# Shaping a nanobody for an HTH LytTR-type domain protein

A histidine in a loop marks this site on an HTH LytTR-type domain-containing protein from Lactobacillales. Its backbone is available for hydrogen bonding, and aliphatic side chains lie nearby.

Target sequence: MNTYVTVQQENTQEHFQVSLHFSEDQLRLFRSRGFRRPTIQNLQLTEIKHLYINELMGSPIVSFFYRDRRYTFYQFGPAVIEYLKEHLVA

Starting nanobody: EVQLVESGGGVVQPGRSLRLSCAASGFSLSNYGMHWVRQAPGKGLEWIGNINLLGRTKYNPSLKSLVTISRDDSTNTLYLQMNSLRAEDTAIYYCARAEGVRVLSPSDLSYWGKGTLVTVSS

A model of the two together, with the target as the first chain:
């Protein structure tokens, strides 16, 4: 499932597209970087905190903290926000 | 600052019903998972149930027929309705806020109220 994400840490901010995959205990983010090596992040669901579900300029977003970073996921096609909500909200 | 204040405890007769309240301040209840936990005298903590930020509830299977969790977003108040109370329901009842999306142990609940005592006695 593809989406666009903003990752914020103190004074830094990155914006990129990722593929999402939920397992029983992890959220995997796969980032392709053109001809550079792709990166994979595995976020432990037990360490995700401060889940925030709202709208930004009329479009739904899902945001949370993981360790010292804030992740914000944007609508990218009709299903990705509901996919995030279904798997994050227990 | 985040505060949770439980109320509504007291002495009740077996078979009666009781509704506990948890007044929240410093945050909106609708943005967090909220939990009820109890501790009987000399026992460990027992999870009662939760209401998630989408308003869906889950209950301890051993208690689910006896309890109902609800919230009122306009008053920022969480409720626990308990029915058909028994002597074993005597406990201190706590409300608590989850910071994370998975709660596996009491340590995953970051803010707790002081608790309210319910005594079921004839």
């Amino acid at each position: 499932m593809n989406t666009y994400v903003t990752v914020q840490q103190e004074n830094t901010q990155e914006h990129f597209q990722v593929s999402l995959h939920f397992s029983e205990d992890q959220l995997r983010l796969f980032r392709s970087r053109g001809f550079r090596r792709p990166t994979i992040q595995n976020l432990q669901l037990t360490e995700i905190k401060h889940l925030y579900i709202n709208e930004l300029m009329g479009s739904p977003i899902v945001s949370f903290f993981y360790r010292d970073r804030r992740y914000t996921f944007y609508q990218f096609g009709p299903a990705v926000i509901e996919y995030l909500k279904e798997h994050l909200v227990a | 600052e985040v505060q949770l204040v439980e109320s509504g405890g007291g002495v009740v007769q077996p078979g009666r019903s009781l509704r506990l309240s948890c007044a929240a301040s410093g945050f909106s209840l609708s943005n967090y998972g909220m939990h009820w936990v109890r501790q009987a005298p000399g026992k460990g903590l027992e999870w009662i149930g939760n209401i998630n930020l989408l308003g869906r509830t889950k209950y301890n299977p051993s208690l689910k027929s006896l309890v109902t969790i609800s919230r009122d977003d306009s008053t920022n108040t969480l409720y626990l309705q308990m029915n058909s109370l028994r002597a074993e329901d005597t406990a201190i009842y706590y409300c608590a806020r989850a910071e994370g999306v998975r709660v596996l142990s009491p340590s995953d609940l970051s803010y707790w109220g002081k608790g309210t005592l319910v005594t079921v006695s004839s």

All structures and changes in binding described here come from computation, not experiment. Numbering is sequential along each chain, not by an antibody scheme.

At the start, the binder's CDR3 pairs with the backbone of target His50 and Ile48, while CDR2 covers target Leu51, Ile53 and Val89. Each design edits the running best.

## 1. N31W

Binder Asn31, in CDR1, only grazes target Leu51. Tryptophan is predicted to improve binding and is carried forward. Trp31 is just as peripheral, although binder Leu54 now reaches target Lys85. The contacts do not clearly explain the gain.

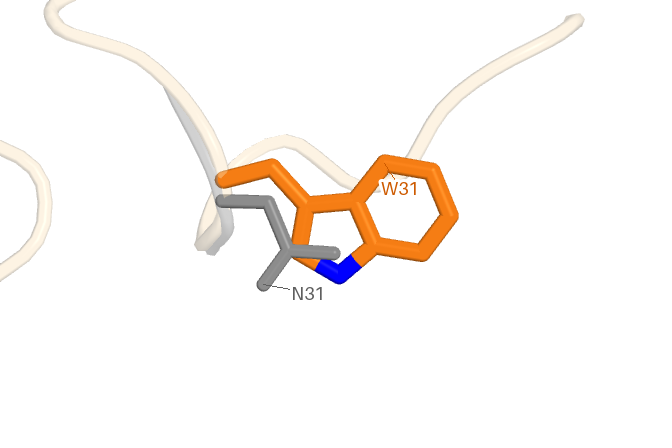
N31W, with the old side chain gray and the new one orange; target residues, blue in other close-ups, are too distant to be drawn. Only one of the repeated predictions is pictured each time, with dashes for its possible hydrogen bonds; a bond that most other predictions lack is treated as absent in the text.

## 2. R102Q

Binder Arg102, in CDR3, lies against target Leu45 and Thr46 and hydrogen-bonds to the backbone of His87 and Leu88. The edit is predicted to be strongly deleterious. No reliable pose emerges, perhaps because glutamine is too short to bridge these two segments.

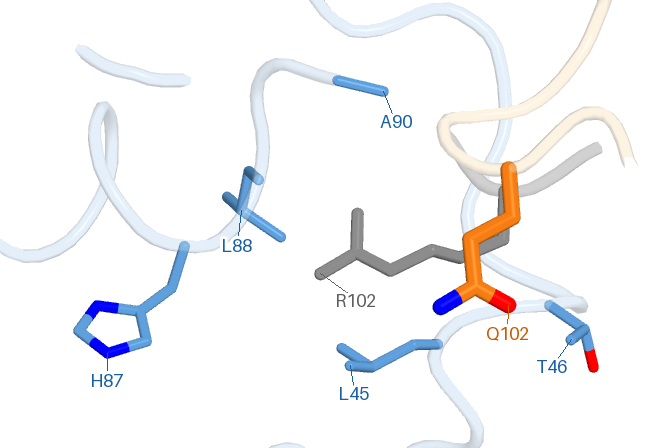
R102Q with target Leu45, Thr46, His87 and Leu88.

## 3. V101W

Binder Val101 shares a backbone hydrogen bond with target Ile48 and nestles against Ile48 and Leu51. Tryptophan is predicted to impair binding severely. The complex cannot be placed with confidence; the indole is probably too large for this hydrophobic recess.

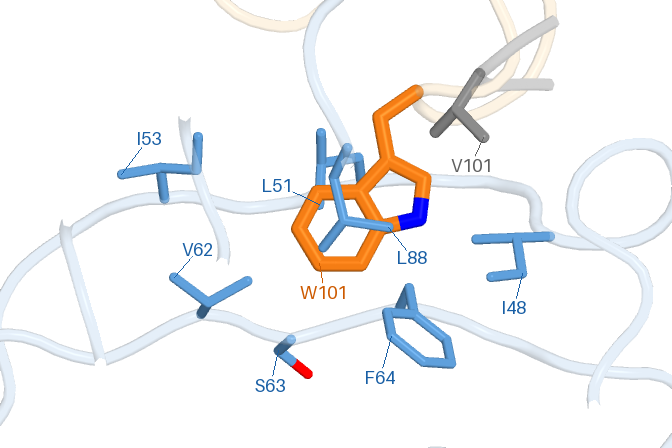
V101W laid onto the earlier pose, among target Ile48, Leu51, Phe64 and Leu88.

## 4. N52Y and E99D

Binder Asn52, in CDR2, contacts target Val89, and binder Glu99 pairs backbones with target His50. Together the edits are predicted to be highly deleterious, leaving the pose uncertain. Tyrosine may crowd Val89, but this design cannot separate the two effects.

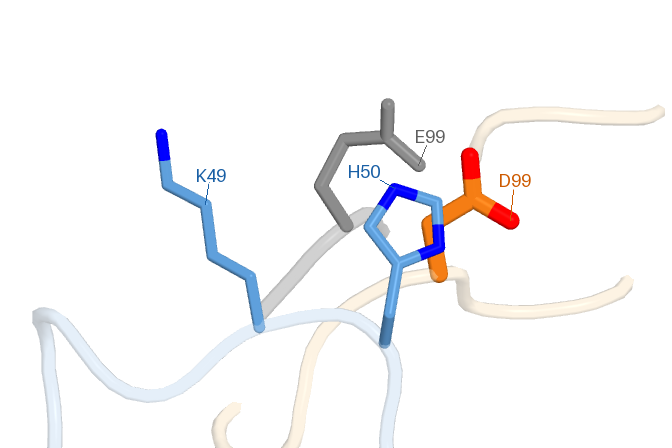
E99D beside target Lys49 and His50.

## 5. L54I

Binder Leu54 rests on target Lys85 and Val89. Its isomer is predicted to impair binding, and no dependable pose results. Branching closer to the backbone may fit this surface less well.

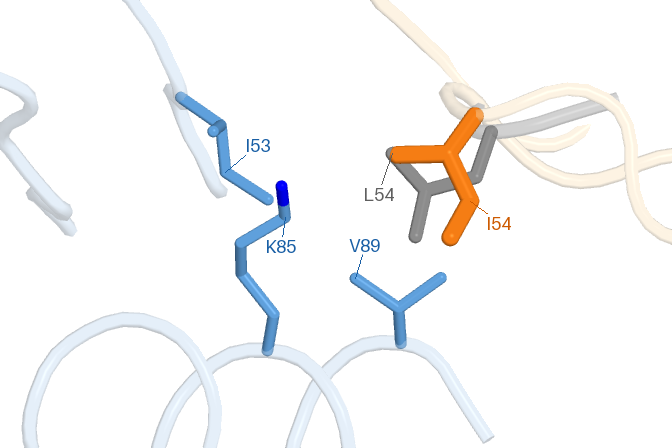
L54I with target Ile53, Lys85 and Val89.

## 6. Y32N and V101W

Binder Tyr32, in CDR1, touches and hydrogen-bonds to target His50, while Val101 sits against target Ile48 and Leu51. The pair is predicted to impair binding greatly, with no settled pose. V101W does this alone, so the effect of Y32N is unknown.

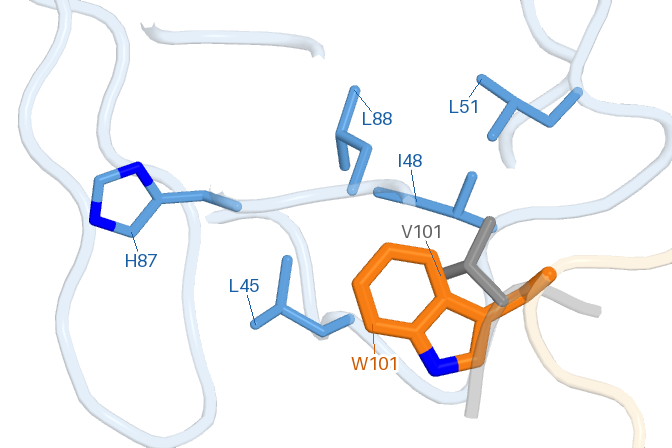
V101W among target Leu45, Ile48, Leu51 and Leu88.

## 7. V101I

This edit adds one carbon to binder Val101, next to target Ile48 and Leu51. It is predicted to be neutral and is not kept. Ile101 retains valine's contacts and also reaches target Leu88, suggesting room for modest growth.

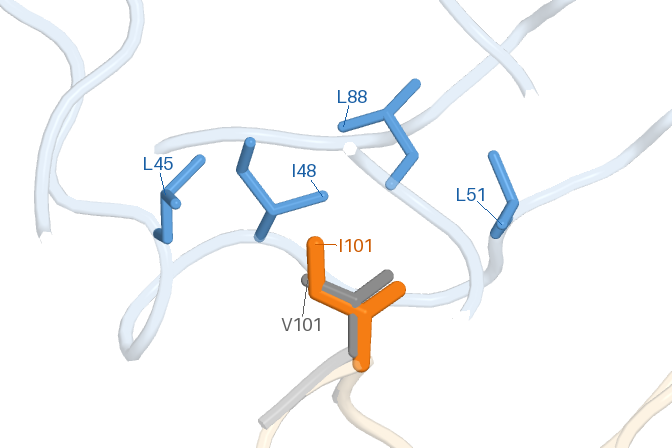
V101I with target Leu45, Ile48, Leu51 and Leu88.

## 8. Y32F

Binder Tyr32, which hydrogen-bonds to target His50, loses its hydroxyl. The change is predicted to be neutral, and the running best stands. Phe32 has no persistent target contact, so the tyrosine's interaction probably contributes little.

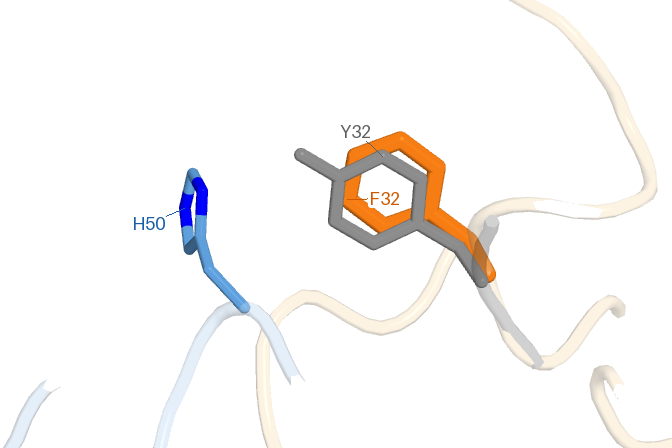
Y32F beside target His50.

## 9. Y32F and V101W

These edits alter binder Tyr32, at target His50, and binder Val101, at target Ile48 and Leu51. They are predicted to be strongly deleterious, and the pose is unresolved. Given the single edits, tryptophan's bulk is the likely cause.

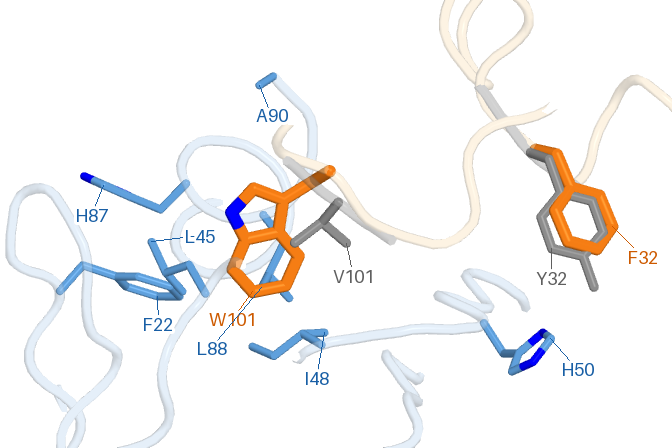
V101W and Y32F laid onto the earlier pose, near target Leu45, Ile48, His50 and Leu88.

## 10. G100K

Binder Gly100, in CDR3, brushes target Ile48 and Lys49. Lysine is predicted to be beneficial and joins the running best. It makes only glancing contact with target Thr46, Ile48 and Lys49, too little to explain the result. Replacing flexible glycine may steady the loop.

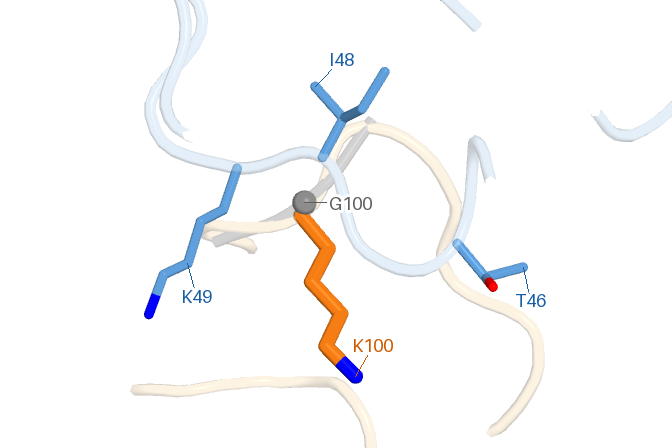
G100K with target Thr46, Ile48 and Lys49.

## 11. N52L and V101P

Binder Asn52 touches target Val89 and now hydrogen-bonds to the Ala90 backbone; binder Val101 pairs with target Ile48. The combination is predicted to impair binding sharply, and no trustworthy pose remains. Leucine lacks a polar side chain and proline a backbone NH, so either could cost a hydrogen bond.

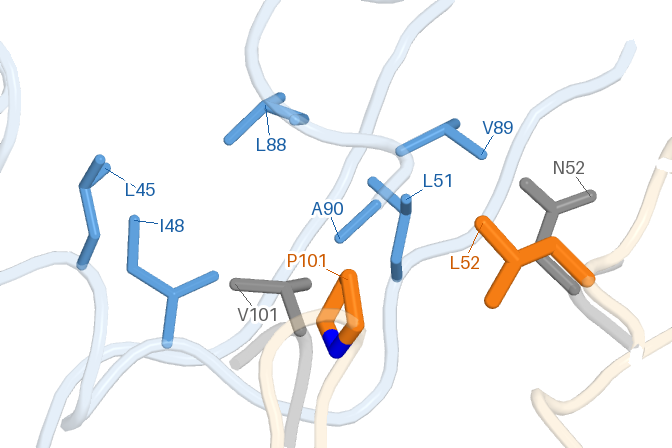
V101P and N52L laid onto the earlier pose, with target Ile48, Leu51, Val89 and Ala90.

## 12. L53I and K100Y

Binder Leu53 lies on target Leu51 and Val89, while binder Lys100 skims target Thr46, Ile48 and Lys49. The edits are predicted to improve binding, and both are kept. Binder Ile53 adds contact with the target's own Ile53, and Tyr100 settles against target Glu47 and Lys49. Fuller packing at either position could be responsible.

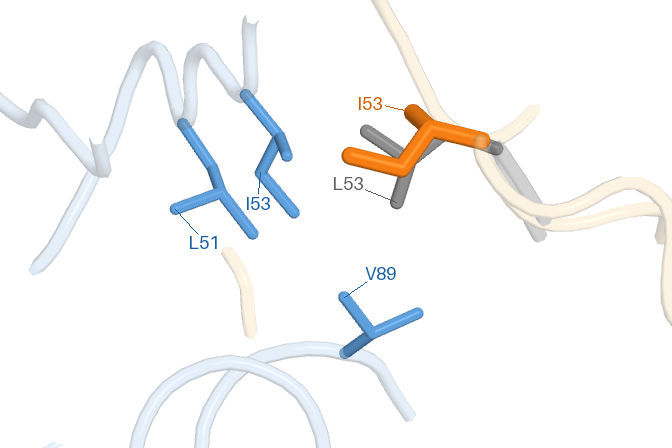
L53I with target Leu51, Ile53 and Val89.

## 13. K58V

Binder Lys58, in CDR2, only just reaches target Ala90. Valine is predicted to be deleterious and holds no lasting target contact. So faint a contact explains little, though lysine may be attracted to the carboxylate ending the modelled target chain.

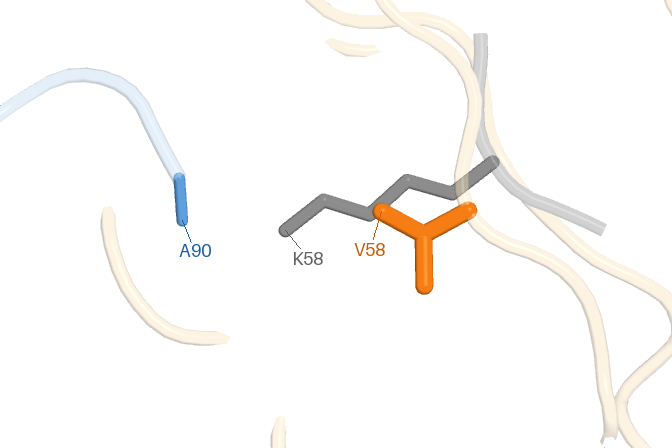
K58V near target Ala90.

## 14. R102Q

In the present running best, binder Arg102 still links target Leu45 and Thr46 to the His87 and Leu88 backbone. Glutamine is predicted to impair binding, less drastically than in design 2. It retains only the Leu45 contact, supporting the idea that arginine's reach matters.

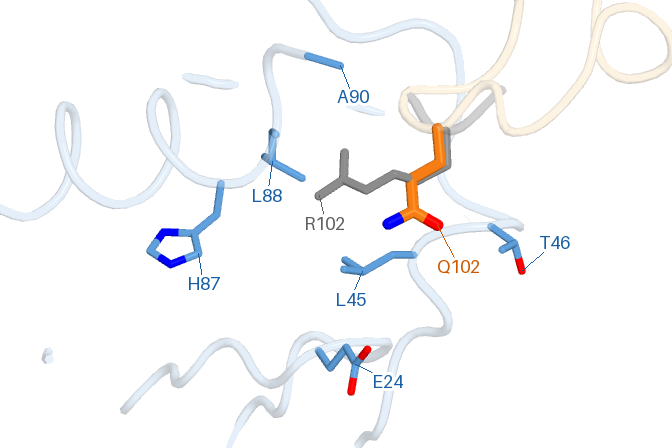
R102Q with target Glu24, Leu45, Thr46, His87 and Leu88.

## 15. E99D and Y100R

Binder Glu99 pairs with the backbone of target His50, and binder Tyr100 covers target Glu47 and Lys49. The edits are predicted to be neutral, and neither is kept. Asp99 preserves the backbone bond and packs against His50, while binder Leu104 gains contact with target Thr46. Arg100 hydrogen-bonds to the Thr46 backbone but lies against the positive Lys49, so repulsion may offset the gains.

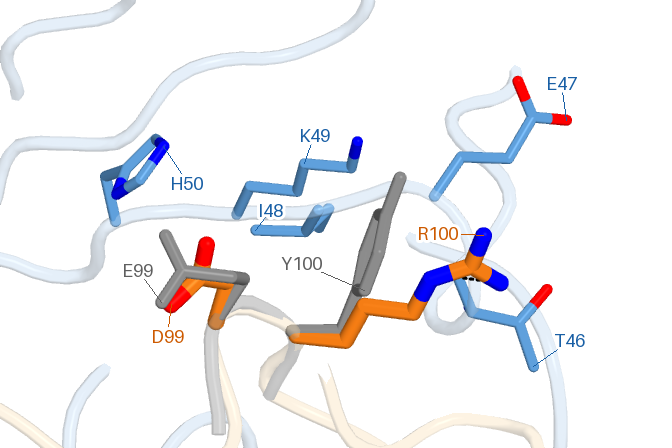
Y100R and E99D with target Thr46, Glu47, Lys49 and His50.

## 16. R102K

Binder Arg102, bonded to the backbone of target His87 and Leu88, becomes another positive residue. The edit is predicted to be deleterious. Lys102 touches target Leu45 but bonds to the Glu24 backbone instead. Charge alone apparently cannot replace the guanidinium group and its multiple donors.

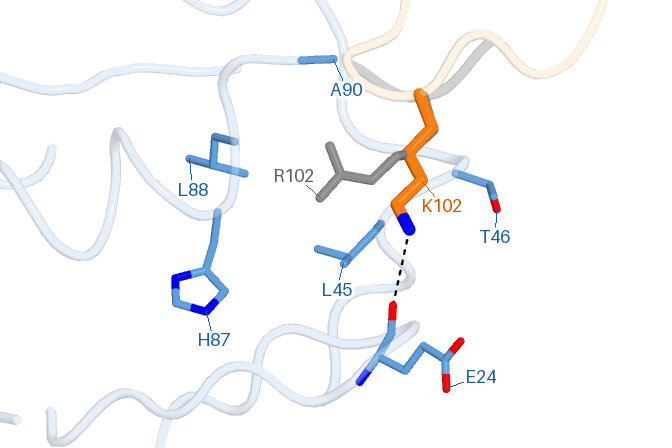
R102K with target Glu24, Leu45, His87 and Leu88.

## 17. W31K and R102L

Binder Trp31 grazes target Leu51, and binder Arg102 spans from target Leu45 and Thr46 to His87 and Leu88. The pair is predicted to impair binding. Lys31 lightly contacts target Leu51 and Tyr52. Leu102 keeps the packing but loses the hydrogen bonds, a plausible cause, although neither edit is isolated.

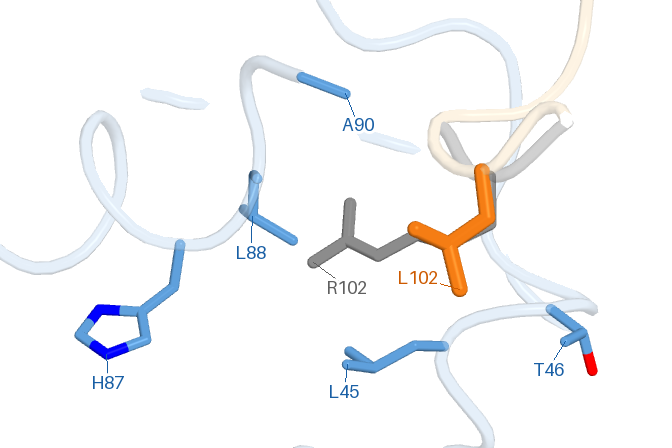
R102L with target Leu45, Thr46, His87 and Leu88.

## 18. Y100H and R102Q

Binder Tyr100 leans on target Glu47 and Lys49, while binder Arg102 holds the backbone of target His87 and Leu88. These edits are predicted to be strongly deleterious. His100 contacts target Thr46 through Lys49, and binder Val101 reaches target Leu88. Gln102 touches target Leu45 and Thr46 and bonds to the Glu24 backbone. These contacts seem not to replace arginine's bonds, and the milder loss in design 14 suggests that histidine adds a cost.

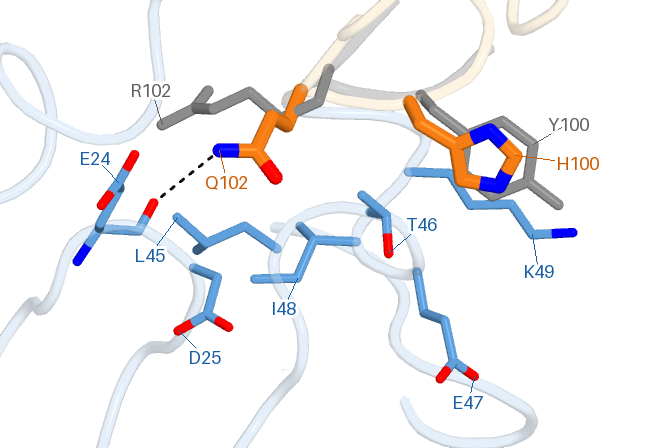
R102Q and Y100H with target Glu24 and Leu45 through Lys49.

## 19. E99D and V101I

Binder Glu99 and Val101 pair backbones with target His50 and Ile48, respectively. The edits are predicted to improve binding, and both are kept. The two bonds persist, Asp99 packs against His50, and Ile101 extends to target Leu88. V101I alone is neutral in an earlier background, so the gain may come from Asp99 or from the combination.

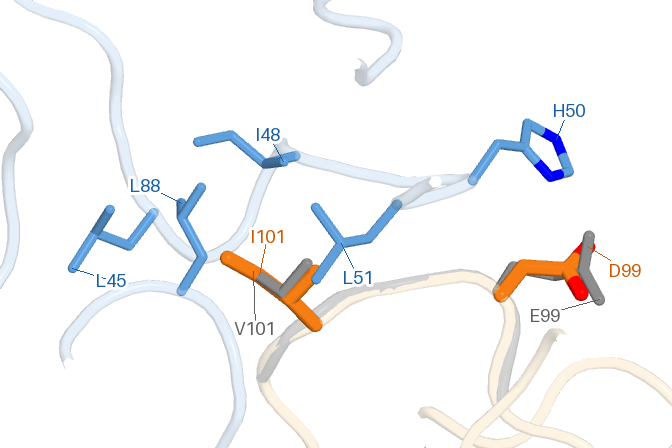
V101I and E99D with target Ile48, His50, Leu51 and Leu88.

## What this target wants

Design 19 is the overall best, carrying N31W, L53I, E99D, G100Y and V101I. It is predicted to bind far better than the start, with a confidently modelled interface.

Final nanobody: EVQLVESGGGVVQPGRSLRLSCAASGFSLSWYGMHWVRQAPGKGLEWIGNINILGRTKYNPSLKSLVTISRDDSTNTLYLQMNSLRAEDTAIYYCARADYIRVLSPSDLSYWGKGTLVTVSS

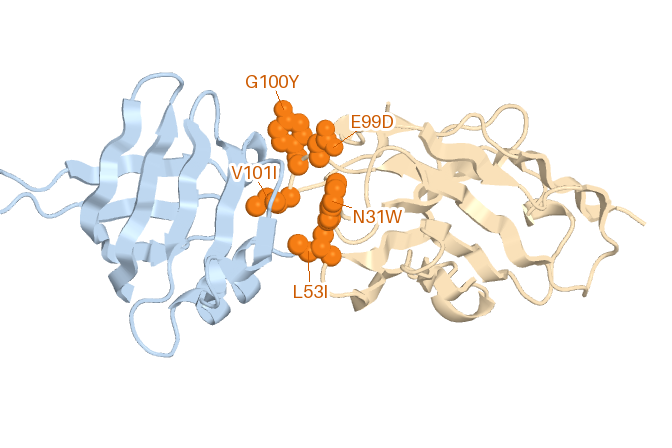
The final complex, with the target pale blue, the binder pale orange and side chains that differ from the start as orange spheres.

The predictions favor a CDR3 that pairs with the backbone of target Ile48 and His50 and uses Arg102 to hold the backbone of target His87 and Leu88. Binder position 101 suits valine or isoleucine, and position 99 accepts either acidic residue. At position 100, lysine is favored over glycine, and tyrosine fares better still when accompanied by L53I.

In CDR2, the favored arrangement is Asn52, Ile53 and Leu54 around target Val89, with Lys58 retained. In CDR1, Trp31 is preferred for unclear reasons, and the Tyr32 hydroxyl appears dispensable.

The predictions argue against tryptophan at binder position 101, isoleucine at 54, valine at 58 and every tested replacement of Arg102. Proline at 101 and substitutions of Asn52 also look risky, though they appear only alongside other edits.